# Tuning a helical minibinder against a spore germination immunoglobulin-like domain

A loop phenylalanine, with a glutamate next to it, marked the binding site on the target, a bacterial spore germination immunoglobulin-like domain-containing protein from Alphaproteobacteria. The site also took in a stretch of strand surface and a loop rich in acidic residues.

Target sequence: MRQHLALGAVMLGLAACGQPATSSAPSDASAPPAEAPSPAVTFPTGVSVTSPAAGATTASPLTVTGVAPNDWYFEAVFDAVLLDAQGNLLTQAPAQAQTDWTQPGPVPFKAVLSYAVDATQTGTVVLTEDQTAKGEDGDDAPVREVRIPVVLRAH

Starting binder sequence: QASRRYPMKKKFTAEEEELIDIAYDYMQYKFQYYYSNGQTLEDYAEVKKAKKELWELIKKLDKQ

This is the structural model for those sequences.
């Protein structure tokens, strides 16, 4: 019985997070455009992301896994970045090759993005091919990247 | 100081000294990031900056 009342008090504390914010802008910000048609992520040739799924609710640390072509890597890494709802940089980390990146074919990667946000909001994982060894003369192709929309759980 | 250093007779050029310094910085930042328990945004940003500086110098020297 007393544990029931204590849980009720805790739930009332949790209700404060849900009740007064009925028309508060934060709930609109936490319901991003991604609630419309599931965002269709366009993957560059040879790129896929196993986790997170587009639109997934995530917690920190956010582990990003997938595969990319060997020419995305330089010194076994390429760039992983996490953006907040306003497009500001929250964090970045190397996406590290899990196998020999010097061989042709899909090379699995793993990145760990540690973040903190004050309120649950949309975010974007941006994976970008390494540009370190790109020559100035012969490479006017667009930089290859993929953007994975996520929901960042507040911590 | 019981350091037994290689007795360097040659003076490196300014560019050779810069390359040595930048390469050590890059190696040090990589070591700090991969062996740091925190693996922070700031530590990775330093790795990326040092990598860029090193390879910009390498490309510059390759054109000579």
């Amino acid at each position: 019985m007393r544990q029931h009342l204590a849980l009720g008090a805790v739930m009332l504390g949790l209700a404060a997070c849900g009740q007064p914010a009925t028309s508060s802008a934060p709930s609109d910000a936490s319901a991003p455009p991604a609630e419309a048609p599931s965002p269709a992520v366009t993957f560059p040739t040879g790129v896929s992301v196993t986790s997170p799924a587009a639109g997934a609710t995530t917690a920190s640390p956010l582990t990003v896994t997938g595969v990319a072509p060997n020419d995305w890597y330089f010194e076994a890494v390429f760039d992983a970045v996490l953006l907040d709802a306003q497009g500001n940089l929250l964090t970045q980390a190397p996406a590290q090759a899990q196998t020999d990146w010097t061989q042709p074919g899909p090379v699995p990667f793993k990145a760990v993005l540690s973040y903190a946000v004050d309120a649950t909001q949309t975010g974007t994982v941006v994976l970008t091919e390494d540009q370190t060894a790109k020559g100035e003369d012969g490479d006017d192709a667009p930089v290859r990247e993929v953007r994975i929309p996520v929901v960042l759980r507040a911590h | 100081q019981a350091s037994r250093r290689y007795p360097m007779k040659k003076k490196f050029t300014a560019e050779e000294e810069e390359l040595i310094d930048i390469a050590y910085d890059y190696m040090q930042y990589k070591f700090q990031y991969y062996y740091s328990n925190g693996q922070t945004l700031e530590d990775y940003a330093e790795v990326k900056k040092a990598k860029k500086e090193l390879w910009e110098l390498i490309k510059k020297l390759d054109k000579q």

The binder had 64 residues, with an N-terminal loop leading into two helices. At the start, helix 1 touched target Glu75 and Pro94, while helix 2 ran from the strands past target Phe74 to the acidic loop. All structures and effects on binding described here were computed, not measured.

## Step 1: Tyr44Phe + Lys63Arg

Tyr44Phe + Lys63Arg was predicted to bind more weakly than the start. On binder helix 2, Tyr44 had hydrogen-bonded to target Asp79 and rested against Gln92, Alа93 and Pro94, while binder Lys63 had formed a salt bridge with target Glu136. The variant could not be placed reliably. Phenylalanine lacks the hydroxyl for the Asp79 bond, a plausible cause, although either change could have contributed.

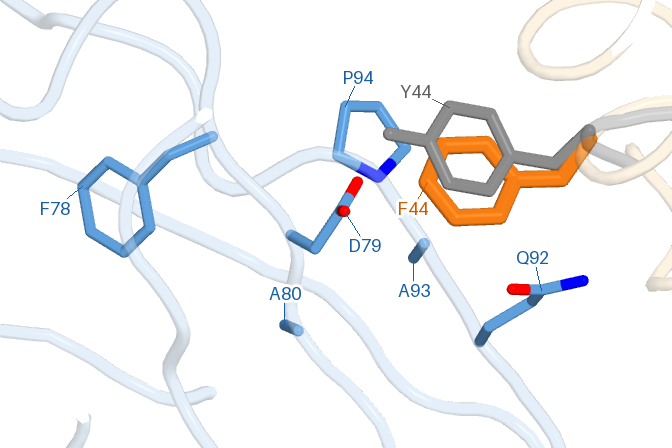
Tyr44Phe, with the old side chain in gray, the new one in orange, and target residues including Asp79, Gln92 and Pro94 in blue. Each close-up shows one of several predicted models, with close polar atoms joined by dashes; the discussion ignores those that don't recur across predictions.

## Step 2: Tyr44Arg

Predicted binding was reduced by Tyr44Arg. Arginine could in principle pair with target Asp79, but no convincing complex emerged. A flexible, charged side chain was probably a poor substitute for a ring lying against the strand.

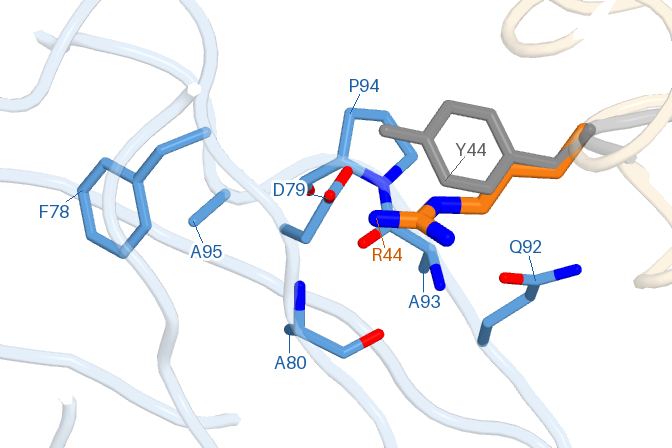
Tyr44Arg overlaid on the earlier pose, beside target Asp79, Gln92 and Pro94.

## Step 3: Tyr44Phe + Lys51Ser

Tyr44Phe + Lys51Ser was expected to be a weaker binder, so the start remained the current lead. Binder Lys51, on helix 2, had paired with target Asp130, hydrogen-bonded to the Phe74 backbone and lain against Phe74 and Thr132. Serine has neither that reach nor that charge, and the hydroxyl at binder position 44 was gone too. The binding mode became uncertain, and the two losses could not be separated.

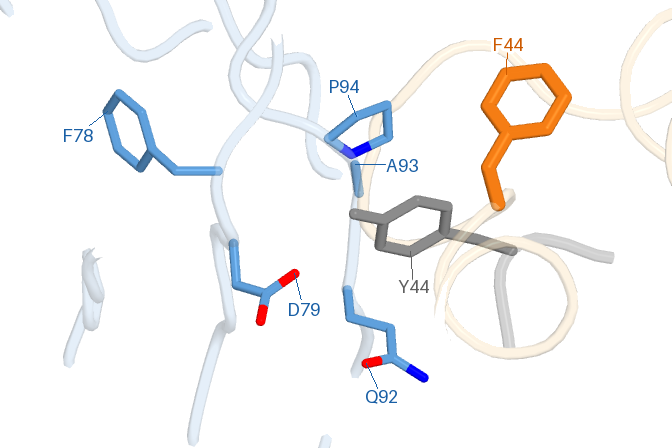
Tyr44Phe overlaid on the earlier pose, near target Phe78, Asp79 and Pro94.

## Step 4: Ala2Ile + Leu54Tyr

Ala2Ile + Leu54Tyr was predicted to be beneficial and became the current lead. Neither binder position, 2 in the loop or 54 on helix 2, touched the target consistently before or after. Binder Trp55 gained contact with target Glu75, while binder Lys51 and Lys59 lost some packing. These contacts did not explain the gain.

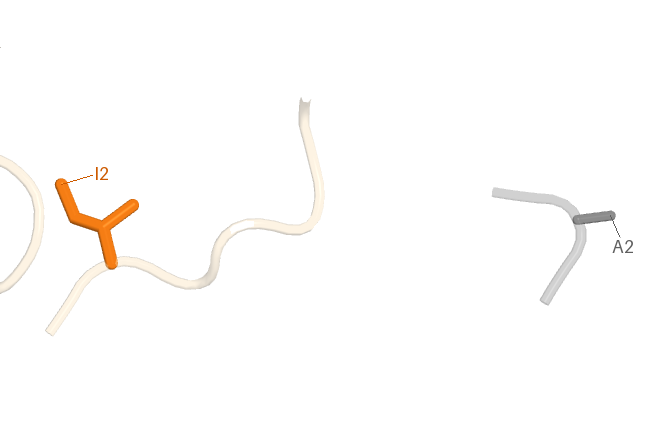
Ala2Ile, with no target residue near enough to show.

## Step 5: Tyr35Phe

Tyr35Phe left predicted binding essentially unchanged and was not kept. This helix 1 position made no lasting target contact with either side chain, so the hydroxyl appeared dispensable in this pose.

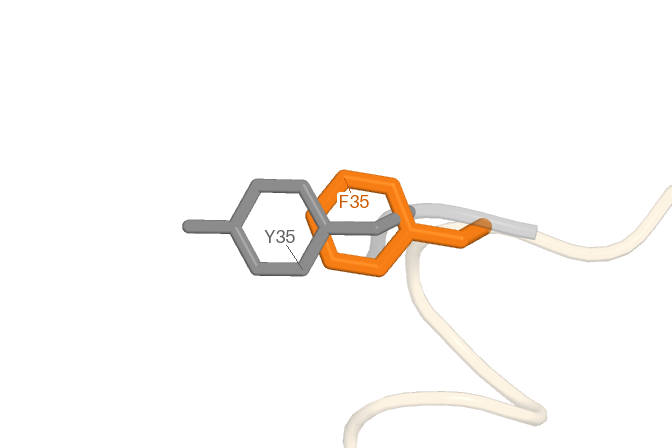
Tyr35Phe, with no target residue within drawing range.

## Step 6: Arg5Lys + Tyr24Arg

With Arg5Lys + Tyr24Arg, the binder was predicted to bind more tightly, and both changes were carried forward. Neither old residue had engaged the target steadily. The binder now adopted a different pose, in which its loop residue Lys5 hydrogen-bonded to the backbone of target Tyr73 and leaned on Trp101. Binder Arg24, on helix 1, had no stable partner. Recruiting the loop may have helped, but neither change was tested alone.

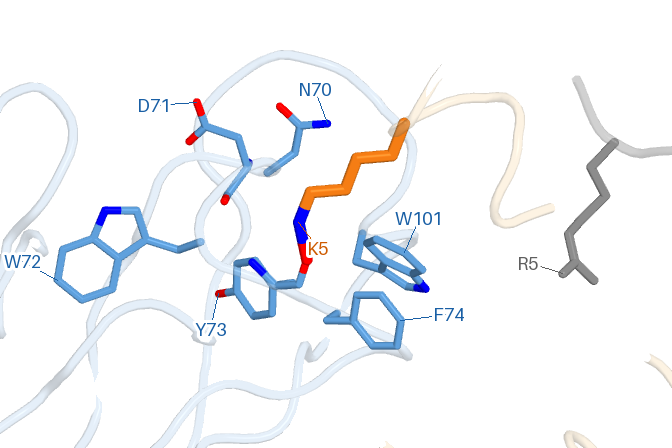
Arg5Lys in the new pose, among target Asp71, Tyr73, Phe74 and Trp101.

## Step 7: Tyr6Phe + Tyr34Arg

Tyr6Phe + Tyr34Arg was predicted to be strongly deleterious. In the current lead, binder loop residue Tyr6 lay against target Phe74 and Ala133, and Tyr34 of helix 1 covered target Pro94. The variant found no dependable pose. Aromatic rings stack well on proline, so losing the Tyr34 ring was a likely cost, though the Tyr6 hydroxyl may also have mattered.

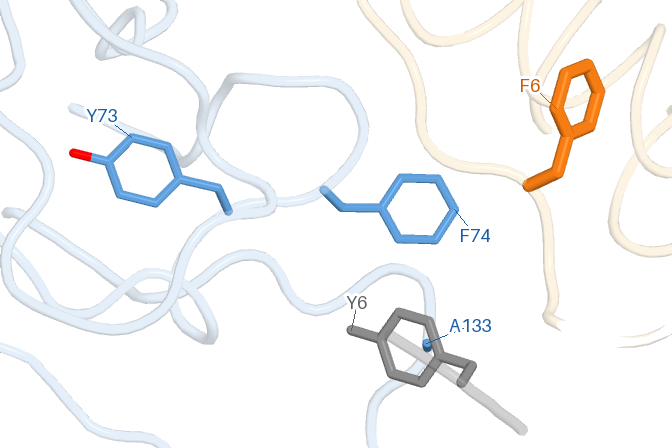
Tyr6Phe overlaid on the earlier pose, next to target Tyr73, Phe74 and Ala133.

## Step 8: Arg4Pro

Arg4Pro improved predicted binding and joined the current lead. Binder Arg4 had touched and hydrogen-bonded to target Thr102. Proline gave up that bond but nestled against both Trp101 and Thr102. Nearby, binder Tyr6 gained packing and a hydrogen bond with target Asp139, while binder Ile2 left target Phe74. Proline restricts the backbone and may have held the loop in a shape that suited this surface.

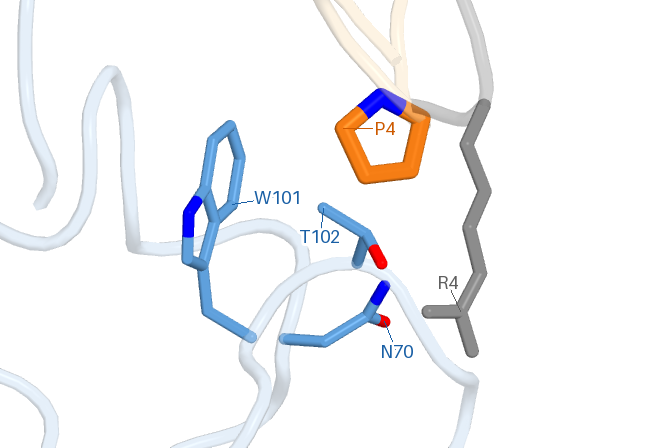
Arg4Pro beside target Asn70, Trp101 and Thr102.

## Step 9: Tyr34Leu

The Tyr34Leu variant was predicted to bind far worse. Leucine did not keep the tyrosine's contact with target Pro94. Other contacts went too, including a hydrogen bond that binder Tyr35 had by then formed with target Gln96, although binder Arg24 gained packing against target Glu75. This single change suggested that position 34 needed a ring's reach and flat face as well as hydrophobicity.

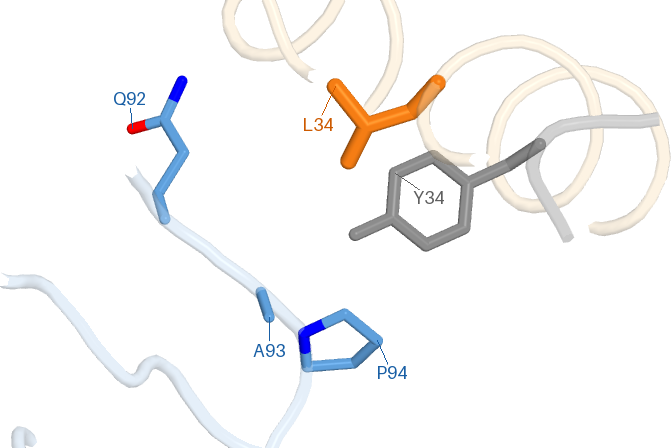
Tyr34Leu opposite target Gln92, Ala93 and Pro94.

## Step 10: Leu41Gln + Tyr54Gln

Weaker binding was predicted for Leu41Gln + Tyr54Gln, both on helix 2. Binder Gln41 kept the leucine's contacts with target Thr91 and Gln92 and added a hydrogen bond to Gln92. Binder Tyr54 had by now settled against target Phe74 and Glu75, hydrogen-bonding to the latter, and glutamine kept none of this. The pose shifted and the binder's loop lost contacts. The missing ring seemed the likelier cause, though it was not isolated.

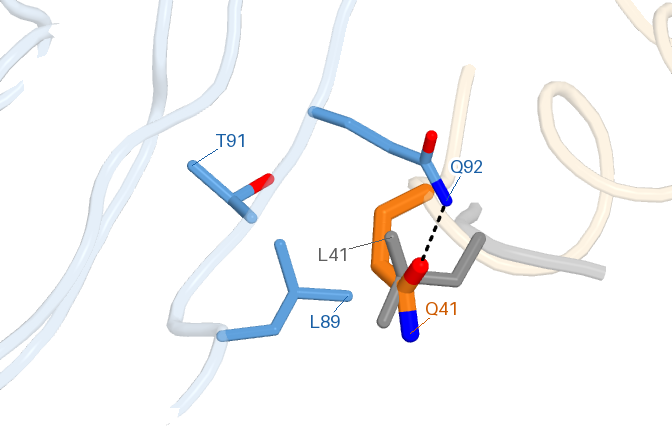
Leu41Gln alongside target Leu89, Thr91 and Gln92.

## Step 11: Lys5Arg + Arg24His

Lys5Arg + Arg24His sharply reduced predicted binding. In the current lead, binder Lys5 touched target Asp71 and formed a salt bridge with Glu129, despite the like charge of target Arg144 nearby. Binder Arg24 paired with target Glu75. Neither replacement held a contact, and the pose moved. Histidine is shorter than arginine and mostly uncharged, while arginine's bulkier tip may have fitted poorly at position 5.

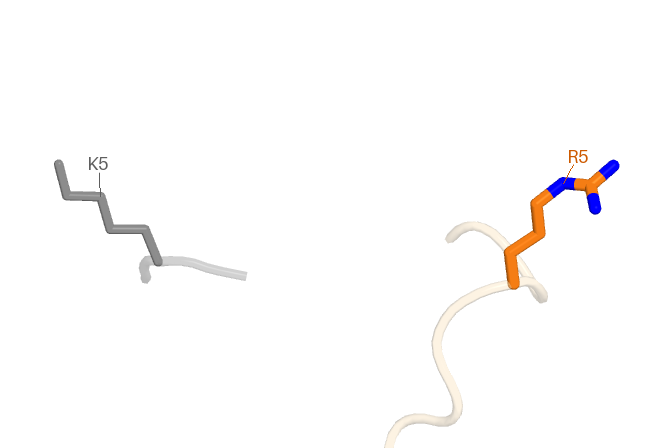
Lys5Arg in the new pose, with no target residue close enough to appear.

## Step 12: Lys48Ser

Lys48Ser was expected to give a much weaker binder. Lys48 of helix 2 had hydrogen-bonded to target Gln92, and with serine there the complex was no longer well defined. Serine was probably too short to reach, and it also removed a positive charge near target Asp79, the lysine's salt-bridge partner in the starting design.

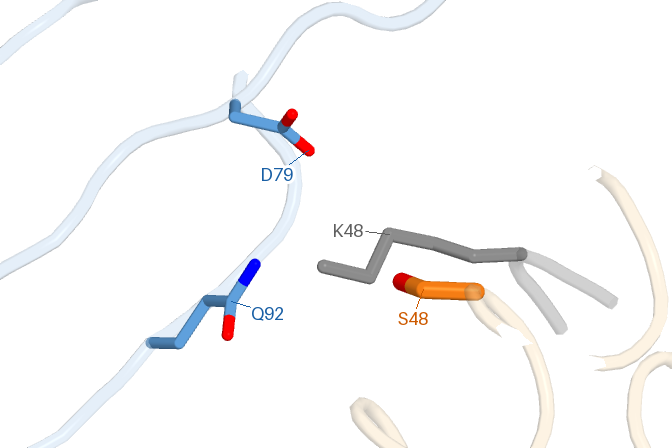
Lys48Ser facing target Asp79 and Gln92.

## Step 13: Asp43Leu + Lys59Ile

Asp43Leu + Lys59Ile was predicted to be highly deleterious. On binder helix 2, Asp43 had no regular target partner, but Lys59 had lain against target Glu136 in a salt bridge. No reliable pose remained. Isoleucine probably suited the acidic loop poorly, although an effect of Asp43Leu could not be excluded.

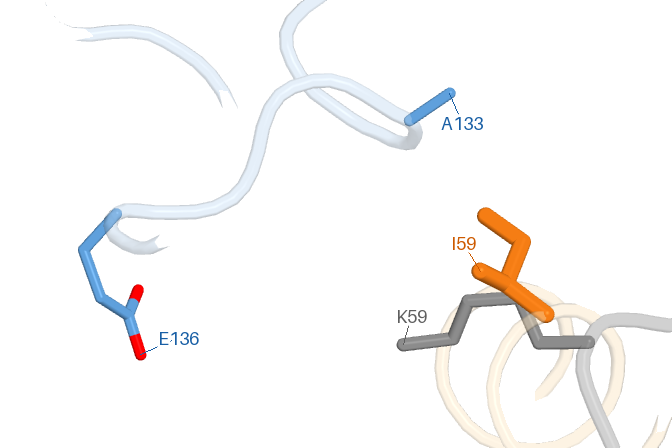
Lys59Ile near target Ala133 and Glu136.

## Step 14: Tyr6Met

Predicted binding was greatly reduced with Tyr6Met. Binder Tyr6 had contacted target Ala133 and Asp139 and hydrogen-bonded to the latter, whereas methionine held on to neither. The pose shifted, and binder Lys5 lost its salt bridge with target Glu129. The tyrosine's ring and hydroxyl thus appeared to help anchor the loop.

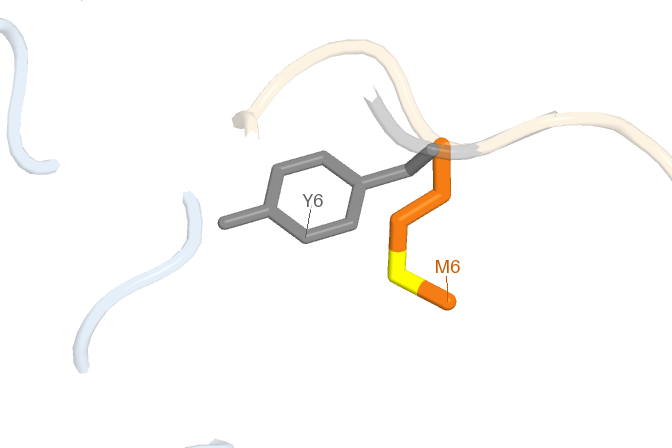
Tyr6Met in the new pose, with no target residue near enough to draw.

## Step 15: Tyr44Met

Tyr44Met was predicted to bind worse. Methionine preserved the packing against target Gln92, Ala93 and Pro94 but lost the hydrogen bond to Asp79, and new contacts in the binder's loop did not compensate. Together with the earlier changes at this position, this suggested that tyrosine was favored for supplying a ring and a hydroxyl at once.

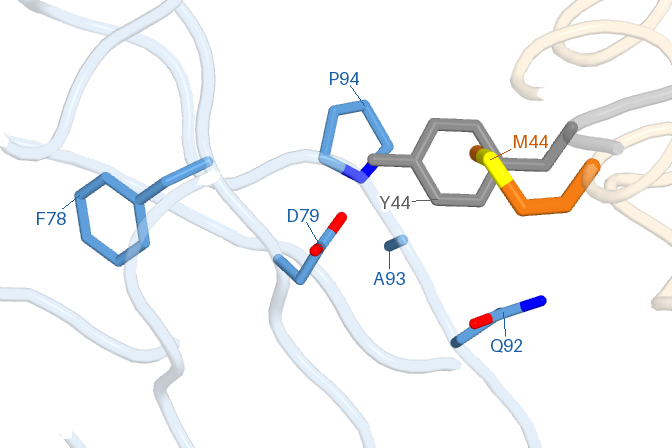
Tyr44Met beside target Asp79, Gln92, Ala93 and Pro94.

## Step 16: Phe31Leu

Phe31Leu was predicted to bind better and became the current lead. Phe31 of helix 1 had pressed against target Val77 and Pro94, whereas leucine only grazed these and Gln96. Binder Arg24 gained packing against target Glu75, and binder Lys51 regained its hydrogen bond to the target Phe74 backbone, although binder Tyr6 lost packing with target Asp139. The smaller side chain may have let the helices settle more favorably.

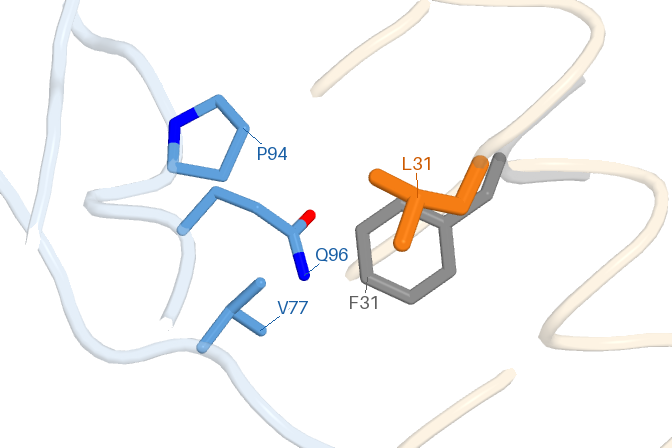
Phe31Leu opposite target Val77, Pro94 and Gln96.

## Step 17: Tyr44Arg + Lys52Pro

Tyr44Arg + Lys52Pro was predicted to bind far more weakly. The changes removed binder Tyr44 from the strand surface and binder Lys52 from its hydrogen bond with the target Thr132 backbone, and no credible pose was found. Tyr44Arg had already been unfavorable alone, and proline probably added to the damage by disrupting helix 2.

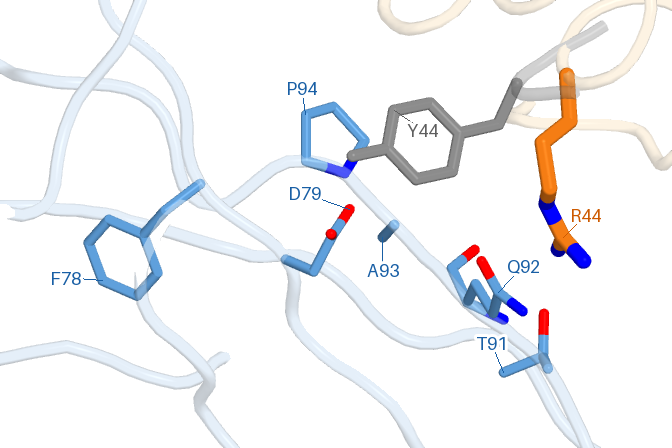
Tyr44Arg overlaid on the earlier pose, near target Asp79, Thr91, Gln92 and Pro94.

## The final design

The best design came from step 16 and carried Ala2Ile + Arg4Pro + Arg5Lys + Tyr24Arg + Phe31Leu + Leu54Tyr. It was predicted to bind far more tightly than the start, with a confidently modelled interface.

Final binder sequence: QISPKYPMKKKFTAEEEELIDIARDYMQYKLQYYYSNGQTLEDYAEVKKAKKEYWELIKKLDKQ

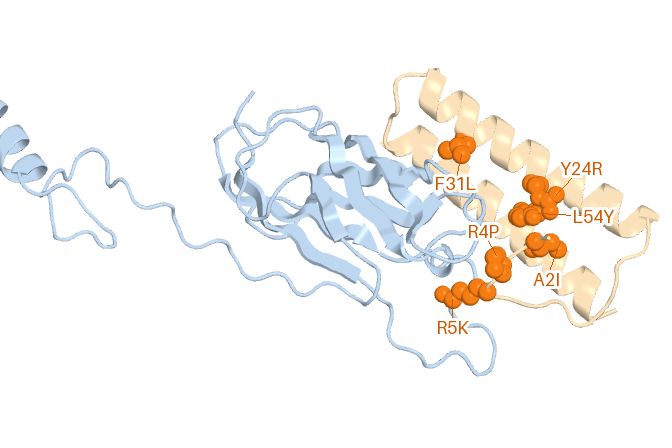
The final complex, with the target in pale blue, the binder in pale orange and the side chains that differ from the start as orange spheres.

## What this target wants from a binder

On the target's strands, the predictions favored binder tyrosines: Tyr34 over target Pro94, and Tyr44 along target Gln92 to Pro94 with its hydroxyl on Asp79. They also favored a long donor, binder Lys48, reaching target Gln92, and leucine over phenylalanine at binder position 31.

Around target Phe74, the preferred model placed the rings of binder Tyr54 and Trp55. It met the target's acids with positive charges, pairing binder Lys5, Arg24 and Lys51 with target Glu129, Glu75 and Asp130 respectively, although these three were never changed singly. In the binder's loop, single changes supported proline at position 4, against target Trp101, and tyrosine at position 6, beside the acidic loop.

The predictions disfavored swapping interface tyrosines for non-aromatic residues and shortening Lys48. On the less certain evidence of paired changes, they also argued against removing positive charges that faced the target's acids or putting proline inside helix 2.